Researcher: The target is an HTH arsR-type domain-containing protein from Bacillales.

Target sequence: MMGAGSIIAVSRLVSLTSNRGVAYNQYMNWDNDAIFKALNDSTRRLILDELSERNEQTLYELTVRLITKHNLSITRQAIAKHISALEDAGLVKSEKKGKYRVIIFNNEPLKNLLKGWVE

Starting antibody Fv: VH: QVQLQQSGPRLVRPSQTLSLTCAISGDSVSKKGLAWSWIRQSPSRGLEWLGRTFYRDLWFDDYAVSVKSRITVNPDTSRNQFTLQLNSVTPEDTALYYCARSEDTEDFPYTSFQYWGQGTLVTVSS VL: QSALTQPASVSGSPGQSITISCTGTSSNIGYYDYVSWYQQHPDKAPKVLLYEDDKRASGVSSRFSGSKSGNTASLTISGLQAEDQADYHCSSGSRDDESVFGGGTKLTVL

This is the structural model for those sequences.
Amino acid sequence: MMGAGSIIAVSRLVSLTSNRGVAYNQYMNWDNDAIFKALNDSTRRLILDELSERNEQTLYELTVRLITKHNLSITRQAIAKHISALEDAGLVKSEKKGKYRVIIFNNEPLKNLLKGWVE
Amino acid sequence: QVQLQQSGPRLVRPSQTLSLTCAISGDSVSKKGLAWSWIRQSPSRGLEWLGRTFYRDLWFDDYAVSVKSRITVNPDTSRNQFTLQLNSVTPEDTALYYCARSEDTEDFPYTSFQYWGQGTLVTVSS
Amino acid sequence: QSALTQPASVSGSPGQSITISCTGTSSNIGYYDYVSWYQQHPDKAPKVLLYEDDKRASGVSSRFSGSKSGNTASLTISGLQAEDQADYHCSSGSRDDESVFGGGTKLTVL
Repeated sequence: MMGAGSIIAVSRLVSLTSNRGVAYNQYMNWDNDAIFKALNDSTRRLILDELSERNEQTLYELTVRLITKHNLSITRQAIAKHISALEDAGLVKSEKKGKYRVIIFNNEPLKNLLKGWVE
Repeated sequence: QVQLQQSGPRLVRPSQTLSLTCAISGDSVSKKGLAWSWIRQSPSRGLEWLGRTFYRDLWFDDYAVSVKSRITVNPDTSRNQFTLQLNSVTPEDTALYYCARSEDTEDFPYTSFQYWGQGTLVTVSS
Repeated sequence: QSALTQPASVSGSPGQSITISCTGTSSNIGYYDYVSWYQQHPDKAPKVLLYEDDKRASGVSSRFSGSKSGNTASLTISGLQAEDQADYHCSSGSRDDESVFGGGTKLTVL
């Protein structure tokens, strides 16, 4: 079972992409309730599914795929709010790539959350 | 040359709908990479972005949270224009209204407004 | 009131340099790199001066320059001239995909 010291790799990955608190500490403790709360939305789960299939999408690309591939009736601003909620929970991050902002799935918190429950 | 020409009434009564039109010349309202916004200005609130519409394989719109329940921005490709509808107006909606074009590549937001309409002063009063 | 904070007024003498600040939060300026600046003379529509933080629009004098650090963007006008007397506005995107403006700064050339 992982202790506080075992999450150093997760902290380093998240801290490379974050300006704030949850991921800045070398020995971050997870807020599992925050992760479950972020996952308790079908649109946010679809967003993670899309990013698992094709990572590093722009918000525009993700929005078009959710509307056309998944037939969602949703606005780009609603998707941006879902991205913000996922980012606040540590499940996604945003990076500048030239003029583009790309959305990146961060599955490390999920791996640690589910360790011992799922092989 | 890109030009934005505004039209619409200058006086609107409280509780009614404010409707403005922005006619586009030198560009297409459906041109990919461009976004079409309404922005208003008042002495007390300064410049205030209200919403935008744009085409990227689908039509999208974005609205300011302050007006999201009352606003619609519609493109009209056949007339090459876009419109503002703001429902249930009050005197606080009195302002100088501008349409504007912004340009972006693949990323958001569309915040660089390079072309502006001439402005329409709209007064909301009884 | 305004999502971005600018000083209400600044002043300078011809030939001097002045700087106008625009401060937001990690949800707008601190989240995006794309700040724009606009000059507005009385009874005129705003005119873009700078876009993408520090890029000058076509026909804009090199006396206008921009910078950004953290949550604060700055417009610097060097070699101040009488025609620079105007209102100046900054804008940025936000995490909510809104466009937001500063409250505006009146520049007086003494």

Modeller: All structures and outcomes discussed here are computed, and none is measured.

Researcher: With each chain numbered sequentially, the first step is VH R56Y in CDR-H2. The arginine rests against target Y60 and hydrogen-bonds to it through its own backbone. What does tyrosine do?

Modeller: The edit is predicted to be neutral, so the starting design remains the running best. Tyrosine still lies against target Y60, without the hydrogen bond. Elsewhere, VH D57 gains contact with target V64, and VL Y32 loses a hydrogen bond to target R101. Either large side chain seems able to cover the target's ring.

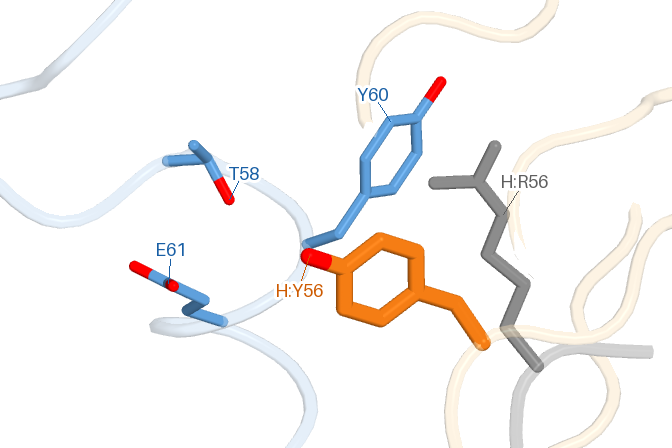
VH R56Y, with the old side chain in gray, the new one in orange, and target T58, Y60 and E61 in blue. Throughout, dashed lines are the polar contacts of just the one model drawn; some don't hold up in repeat predictions, and the text doesn't count them.

Researcher: In CDR-L3, VL R95 forms salt bridges with target E87 and D88, and both touches and hydrogen-bonds to target S84. How does VL R95Y fare?

Modeller: It is predicted to be deleterious, and arginine stays. The variant cannot be placed reliably on the target, so its contacts are unknown. Tyrosine has no positive charge to offer the two acidic helix residues, which probably accounts for the loss.

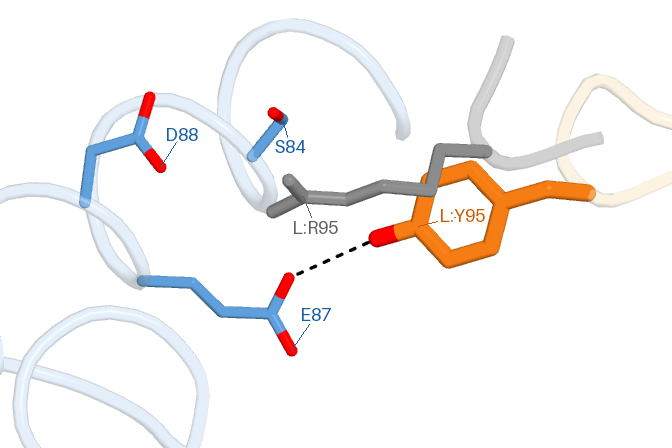
VL R95Y beside target S84, E87 and D88.

Researcher: What about VH F60R? That CDR-H2 phenylalanine sits against target Y60 and T63.

Modeller: The prediction is deleterious, so the edit is dropped. No dependable binding arrangement emerges. I infer that this helix surface suits a flat, nonpolar ring better than a flexible chain whose charge is costly to bury.

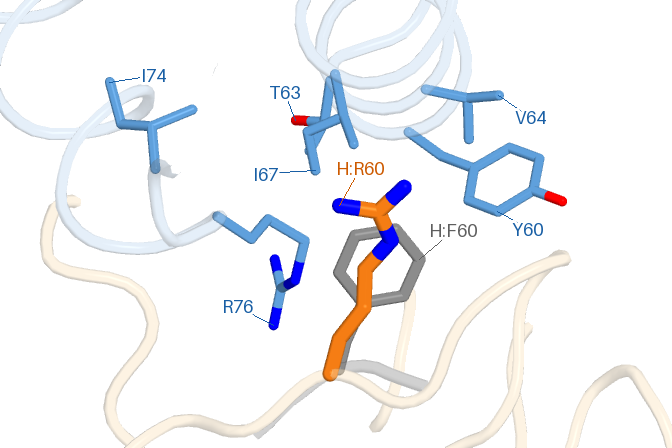
VH F60R laid onto the earlier design's pose, near target Y60, T63, I67 and R76.

Researcher: In CDR-H3, VH E106 leans on target Y100. What happens with VH E106H?

Modeller: This one is predicted to be neutral and is not carried forward. Histidine keeps the contact with target Y100, while the hydrogen bond from VL Y32 to target R101 disappears. The glutamate's charge appears to matter little here.

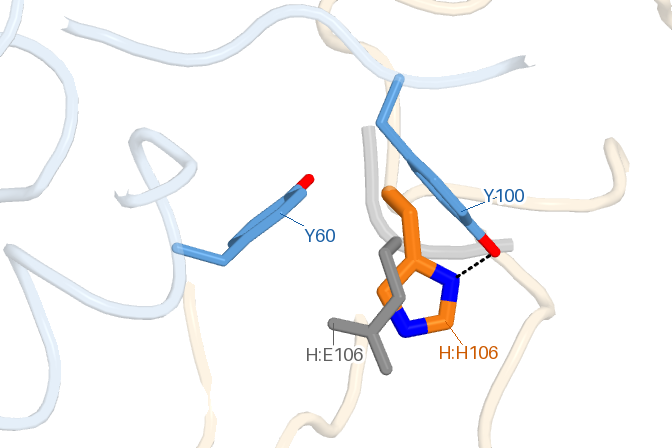
VH E106H with target Y60 and Y100.

Researcher: The next step is VH F60A/D107E. The phenylalanine covers target Y60 and T63, and the CDR-H3 aspartate touches target Y100. What is the result?

Modeller: Together they are predicted to be deleterious, leaving the running best unchanged. The modelled complex is too uncertain to read. Alanine removes the ring and glutamate lengthens the acidic side chain. The earlier VH F60R result casts suspicion on losing the ring, but either edit could contribute.

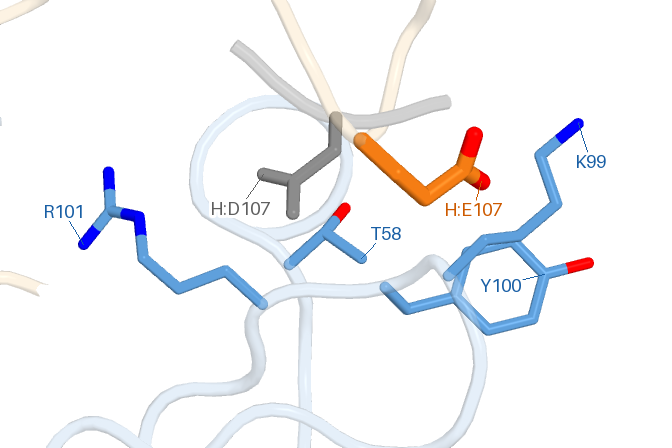
VH D107E among target T58, K99, Y100 and R101.

Researcher: And VH F60I/T105W? It replaces the same ring on target Y60 and T63, along with a CDR-H3 threonine that only grazes target K99.

Modeller: The pair is predicted to be deleterious and is discarded. It has no trustworthy placement. Isoleucine is hydrophobic, but its branched shape may be a poor substitute for a ring, and the bulky tryptophan could also interfere. All three variants lacking VH F60 fare worse, though only the arginine edit isolates that position.

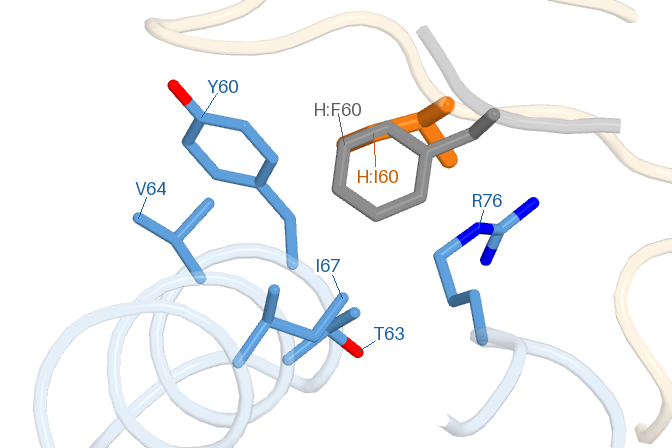
VH F60I facing target Y60, T63, V64 and I67.

Researcher: In CDR-L1, VL Y31 hydrogen-bonds to target E87, S94 and R101 and lies against that arginine, while VL D33 touches target K96. What does VL Y31G/D33L do?

Modeller: A deleterious effect is predicted, so both original residues stay. New contacts cannot be assigned with confidence. Glycine gives up the ring and hydroxyl and may loosen the loop, while leucine removes a negative charge near a lysine. Either could be responsible.

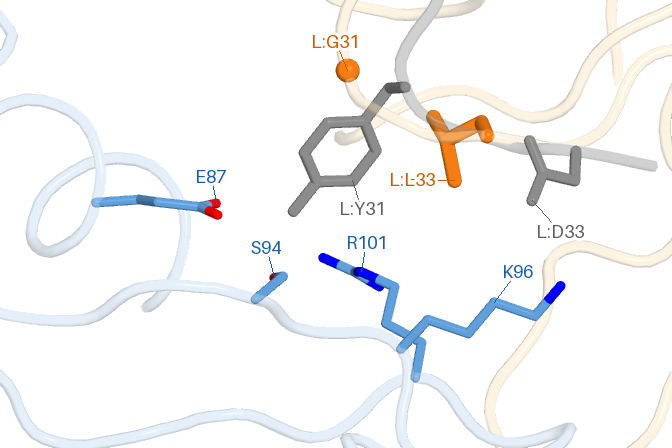
VL Y31G/D33L with target E87, S94, K96 and R101.

Researcher: Now take VH R56V/VL D97L. The arginine has its contact and backbone hydrogen bond with target Y60. The CDR-L3 aspartate lies against target R76 and forms a salt bridge with it.

Modeller: This step is predicted to be strongly beneficial and becomes the running best. VL L97 nestles among target L59, R76, Q77 and A80, whereas VH V56 makes no persistent contact. VL Y31 now hydrogen-bonds to target R101 through its backbone instead of its side chain, and VL Y32 loses its bond to that arginine.

Leucine probably fills a nonpolar patch formed by target L59, A80 and the carbon stems of their neighbours. Burying that surface can be worth more than an exposed salt bridge, although this step does not separate the two edits.

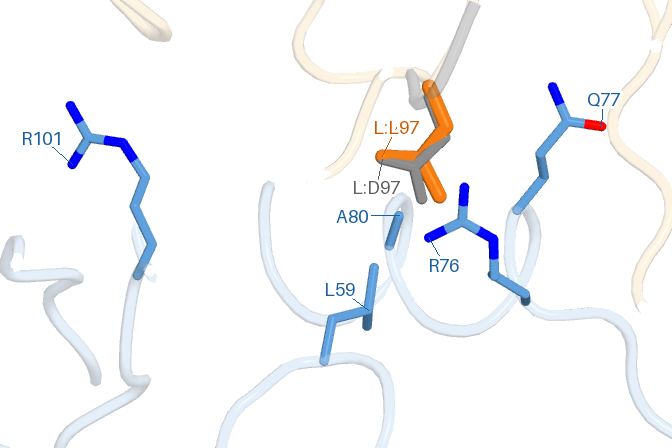
VL D97L among target L59, R76, Q77 and A80.

Researcher: From there, what about VH T105W/VH F108V/VL L97D? The threonine brushes target K99, the CDR-H3 phenylalanine contacts target Y60 and R101, and the leucine occupies the patch you just described.

Modeller: The combination is predicted to be strongly deleterious, and none of it is kept. It yields no reliable complex. Returning a charge to the nonpolar patch is a plausible cause, but so is shrinking the phenylalanine or crowding the loop with tryptophan.

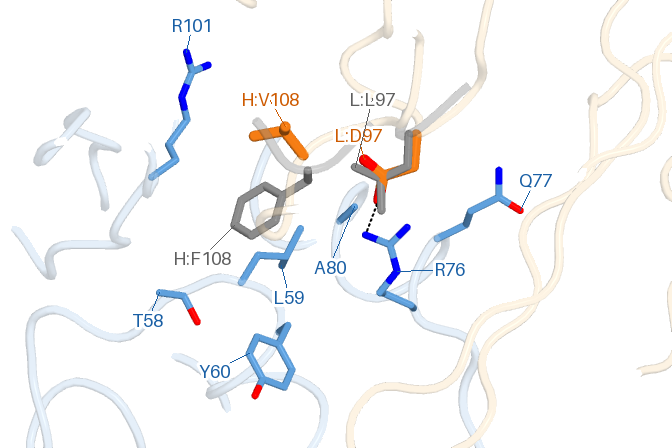
VL L97D and VH F108V with target L59, Y60, R76, A80 and R101.

Researcher: VH Y110 in CDR-H3 has no lasting contact with the target. How does VH Y110N come out?

Modeller: It is predicted to be beneficial and joins the running best. Asparagine makes no lasting contact either, but the backbone of VH E106 gains a hydrogen bond to target R76, VH D107 reaches target L59, and VL R95 picks up a hydrogen bond to target S84. The effect looks indirect, perhaps because a smaller residue lets the loop settle closer.

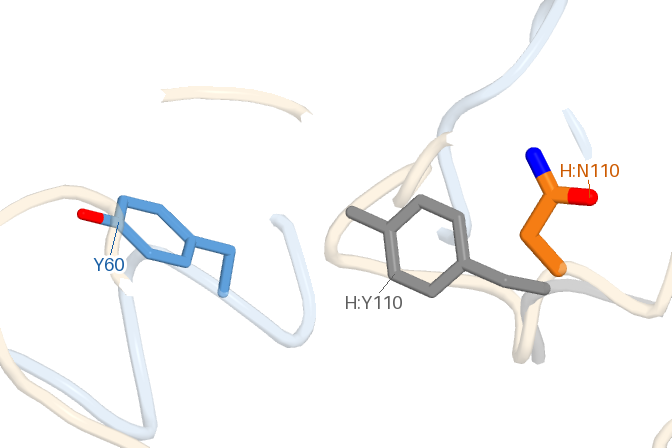
VH Y110N shown with target Y60.

Researcher: In this running best, VL D33 touches target K96 and forms a salt bridge with it. What follows from VL D33T?

Modeller: The predicted effect is neutral, so aspartate remains. Threonine does not steadily engage the target, and VL R95 loses its hydrogen bond to the backbone of target S84. However, VL Y34 gains a hydrogen bond to target K96 and VL D96 a salt bridge with target K81, which may compensate.

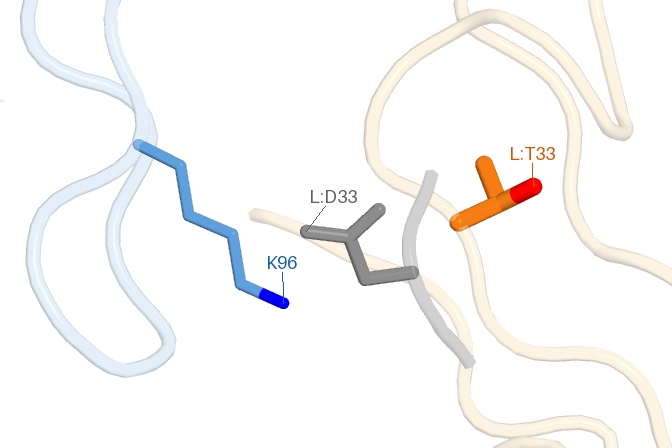
VL D33T near target K96.

Researcher: Consider VH V56N/L58D/N110S. In CDR-H2, the valine now rests on target Y60 and the leucine skims target I67 and T68. The CDR-H3 asparagine has no stable target partner.

Modeller: That step is predicted to be strongly deleterious, and the running best stands. The antibody shifts on the target. VH N56 scarcely reaches target Y60, and neither VH D58 nor VH S110 holds a contact. VH D57 loses its hydrogen bond to target Y60, and VH F60 leaves target T63. Making CDR-H2 more polar probably suits this largely nonpolar helix face poorly, though the serine may also contribute.

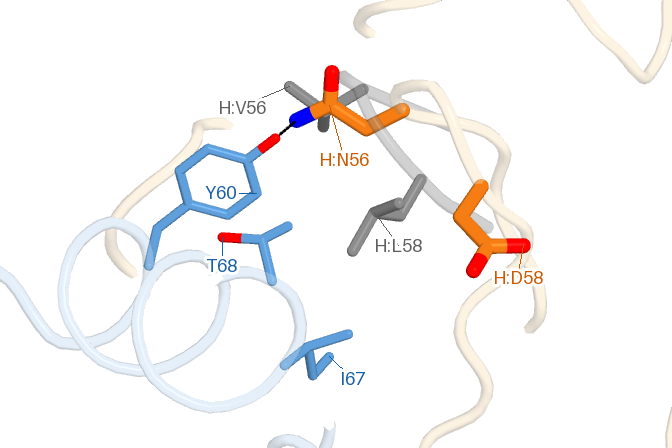
VH V56N/L58D opposite target Y60, I67 and T68.

Researcher: What if VL D33Y puts a ring in place of the aspartate paired with target K96?

Modeller: Tyrosine is predicted to be neutral and is not adopted. It makes only glancing contact with target R101, while target K96 gains a contact from VL Y32 and a hydrogen bond from VL Y34. As with threonine, neighbouring residues seem able to make up for the salt bridge.

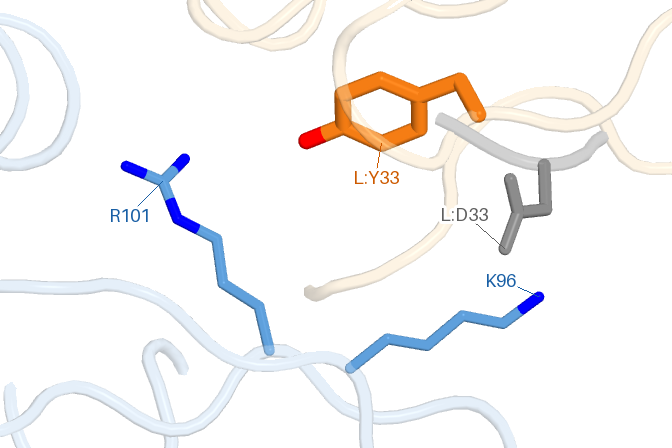
VL D33Y with target K96 and R101.

Researcher: How about VH F54Y/VL L97D? The CDR-H2 phenylalanine lies against target R76, and the leucine currently touches target R76, Q77 and A80.

Modeller: These edits are predicted to be strongly deleterious, so neither is retained. VH Y54 keeps the contact with target R76 and adds a hydrogen bond, VL D97 forms a salt bridge with it, and the like charge of VH R52 is no longer close by. Those changes look attractive, yet the aspartate does not cover target Q77 and A80. Lost nonpolar packing is the likeliest explanation, consistent with both earlier steps at VL position 97, although a cost from the tyrosine cannot be excluded.

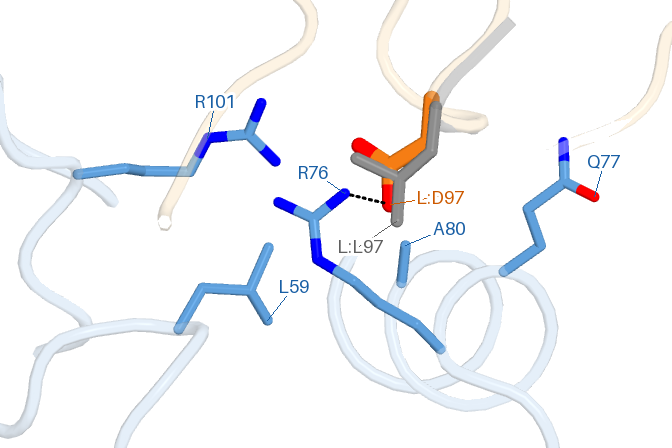
VL L97D beside target L59, R76, Q77 and A80.

Researcher: What does VH V56R/D104E/P109G do? The valine contacts target Y60. In CDR-H3, the aspartate just reaches target R76, and the proline has no consistent contact.

Modeller: It is predicted to be beneficial, and all three edits enter the running best. The restored VH R56 lies against target Y60 and Y100 and hydrogen-bonds to the latter. Neither VH E104 nor VH G109 holds a target contact. Elsewhere, VH D62 settles against target R76, VH E106 meets target K99, and VH D107 forms a backbone-to-backbone hydrogen bond with that lysine. VL D33 loses its salt bridge with target K96.

Replacing rigid proline with glycine may let CDR-H3 follow the target's surface more closely, but no single edit can take the credit.

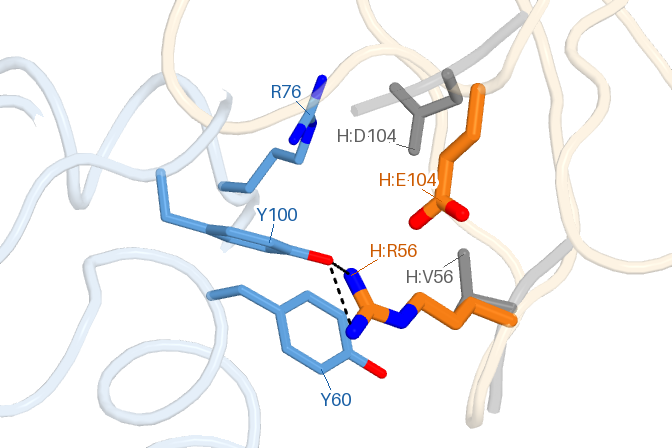
VH V56R/D104E with target Y60, R76 and Y100.

Researcher: Which design is best overall?

Modeller: The one carrying VH D104E/P109G/Y110N and VL D97L, with VH R56 back as it began. Relative to the start, this set is predicted to be strongly beneficial, and its interface is modelled with confidence.

Its sequence is: VH: QVQLQQSGPRLVRPSQTLSLTCAISGDSVSKKGLAWSWIRQSPSRGLEWLGRTFYRDLWFDDYAVSVKSRITVNPDTSRNQFTLQLNSVTPEDTALYYCARSEETEDFGNTSFQYWGQGTLVTVSS VL: QSALTQPASVSGSPGQSITISCTGTSSNIGYYDYVSWYQQHPDKAPKVLLYEDDKRASGVSSRFSGSKSGNTASLTISGLQAEDQADYHCSSGSRDLESVFGGGTKLTVL

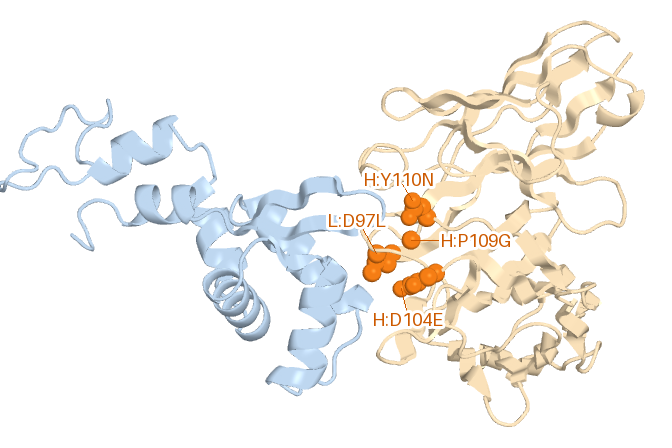
The whole final complex, with the target in pale blue, the binder in pale orange and side chains that differ from the start as orange spheres.

Researcher: What does this target want from a binder?

Modeller: The predictions favor a nonpolar side chain, here leucine, at VL position 97 against target L59, R76, Q77 and A80, though that evidence comes from combined edits. They also favor the ring of VH F60 against target Y60 and T63, and the positive charge of VL R95 beside target E87 and D88. The aromatic residues VL Y31 and VH F108 near target R101, and nonpolar VH L58 near target I67, look worth keeping, with less direct support.

In CDR-H3, they favor asparagine over tyrosine at VH position 110, and possibly glycine at 109, apparently helping VH residues 106 to 108 meet target K99, Y100 and R101. VL position 33 tolerates threonine or tyrosine, and VH position 106 accepts histidine in the starting design.

The changes to avoid, according to the predictions, are aspartate at VL position 97, removal of the VH F60 ring or the VL R95 charge, and probably small polar or acidic residues at VH positions 56 and 58 together. On this target, an added salt bridge appears to be a poor trade for well-fitted nonpolar contact.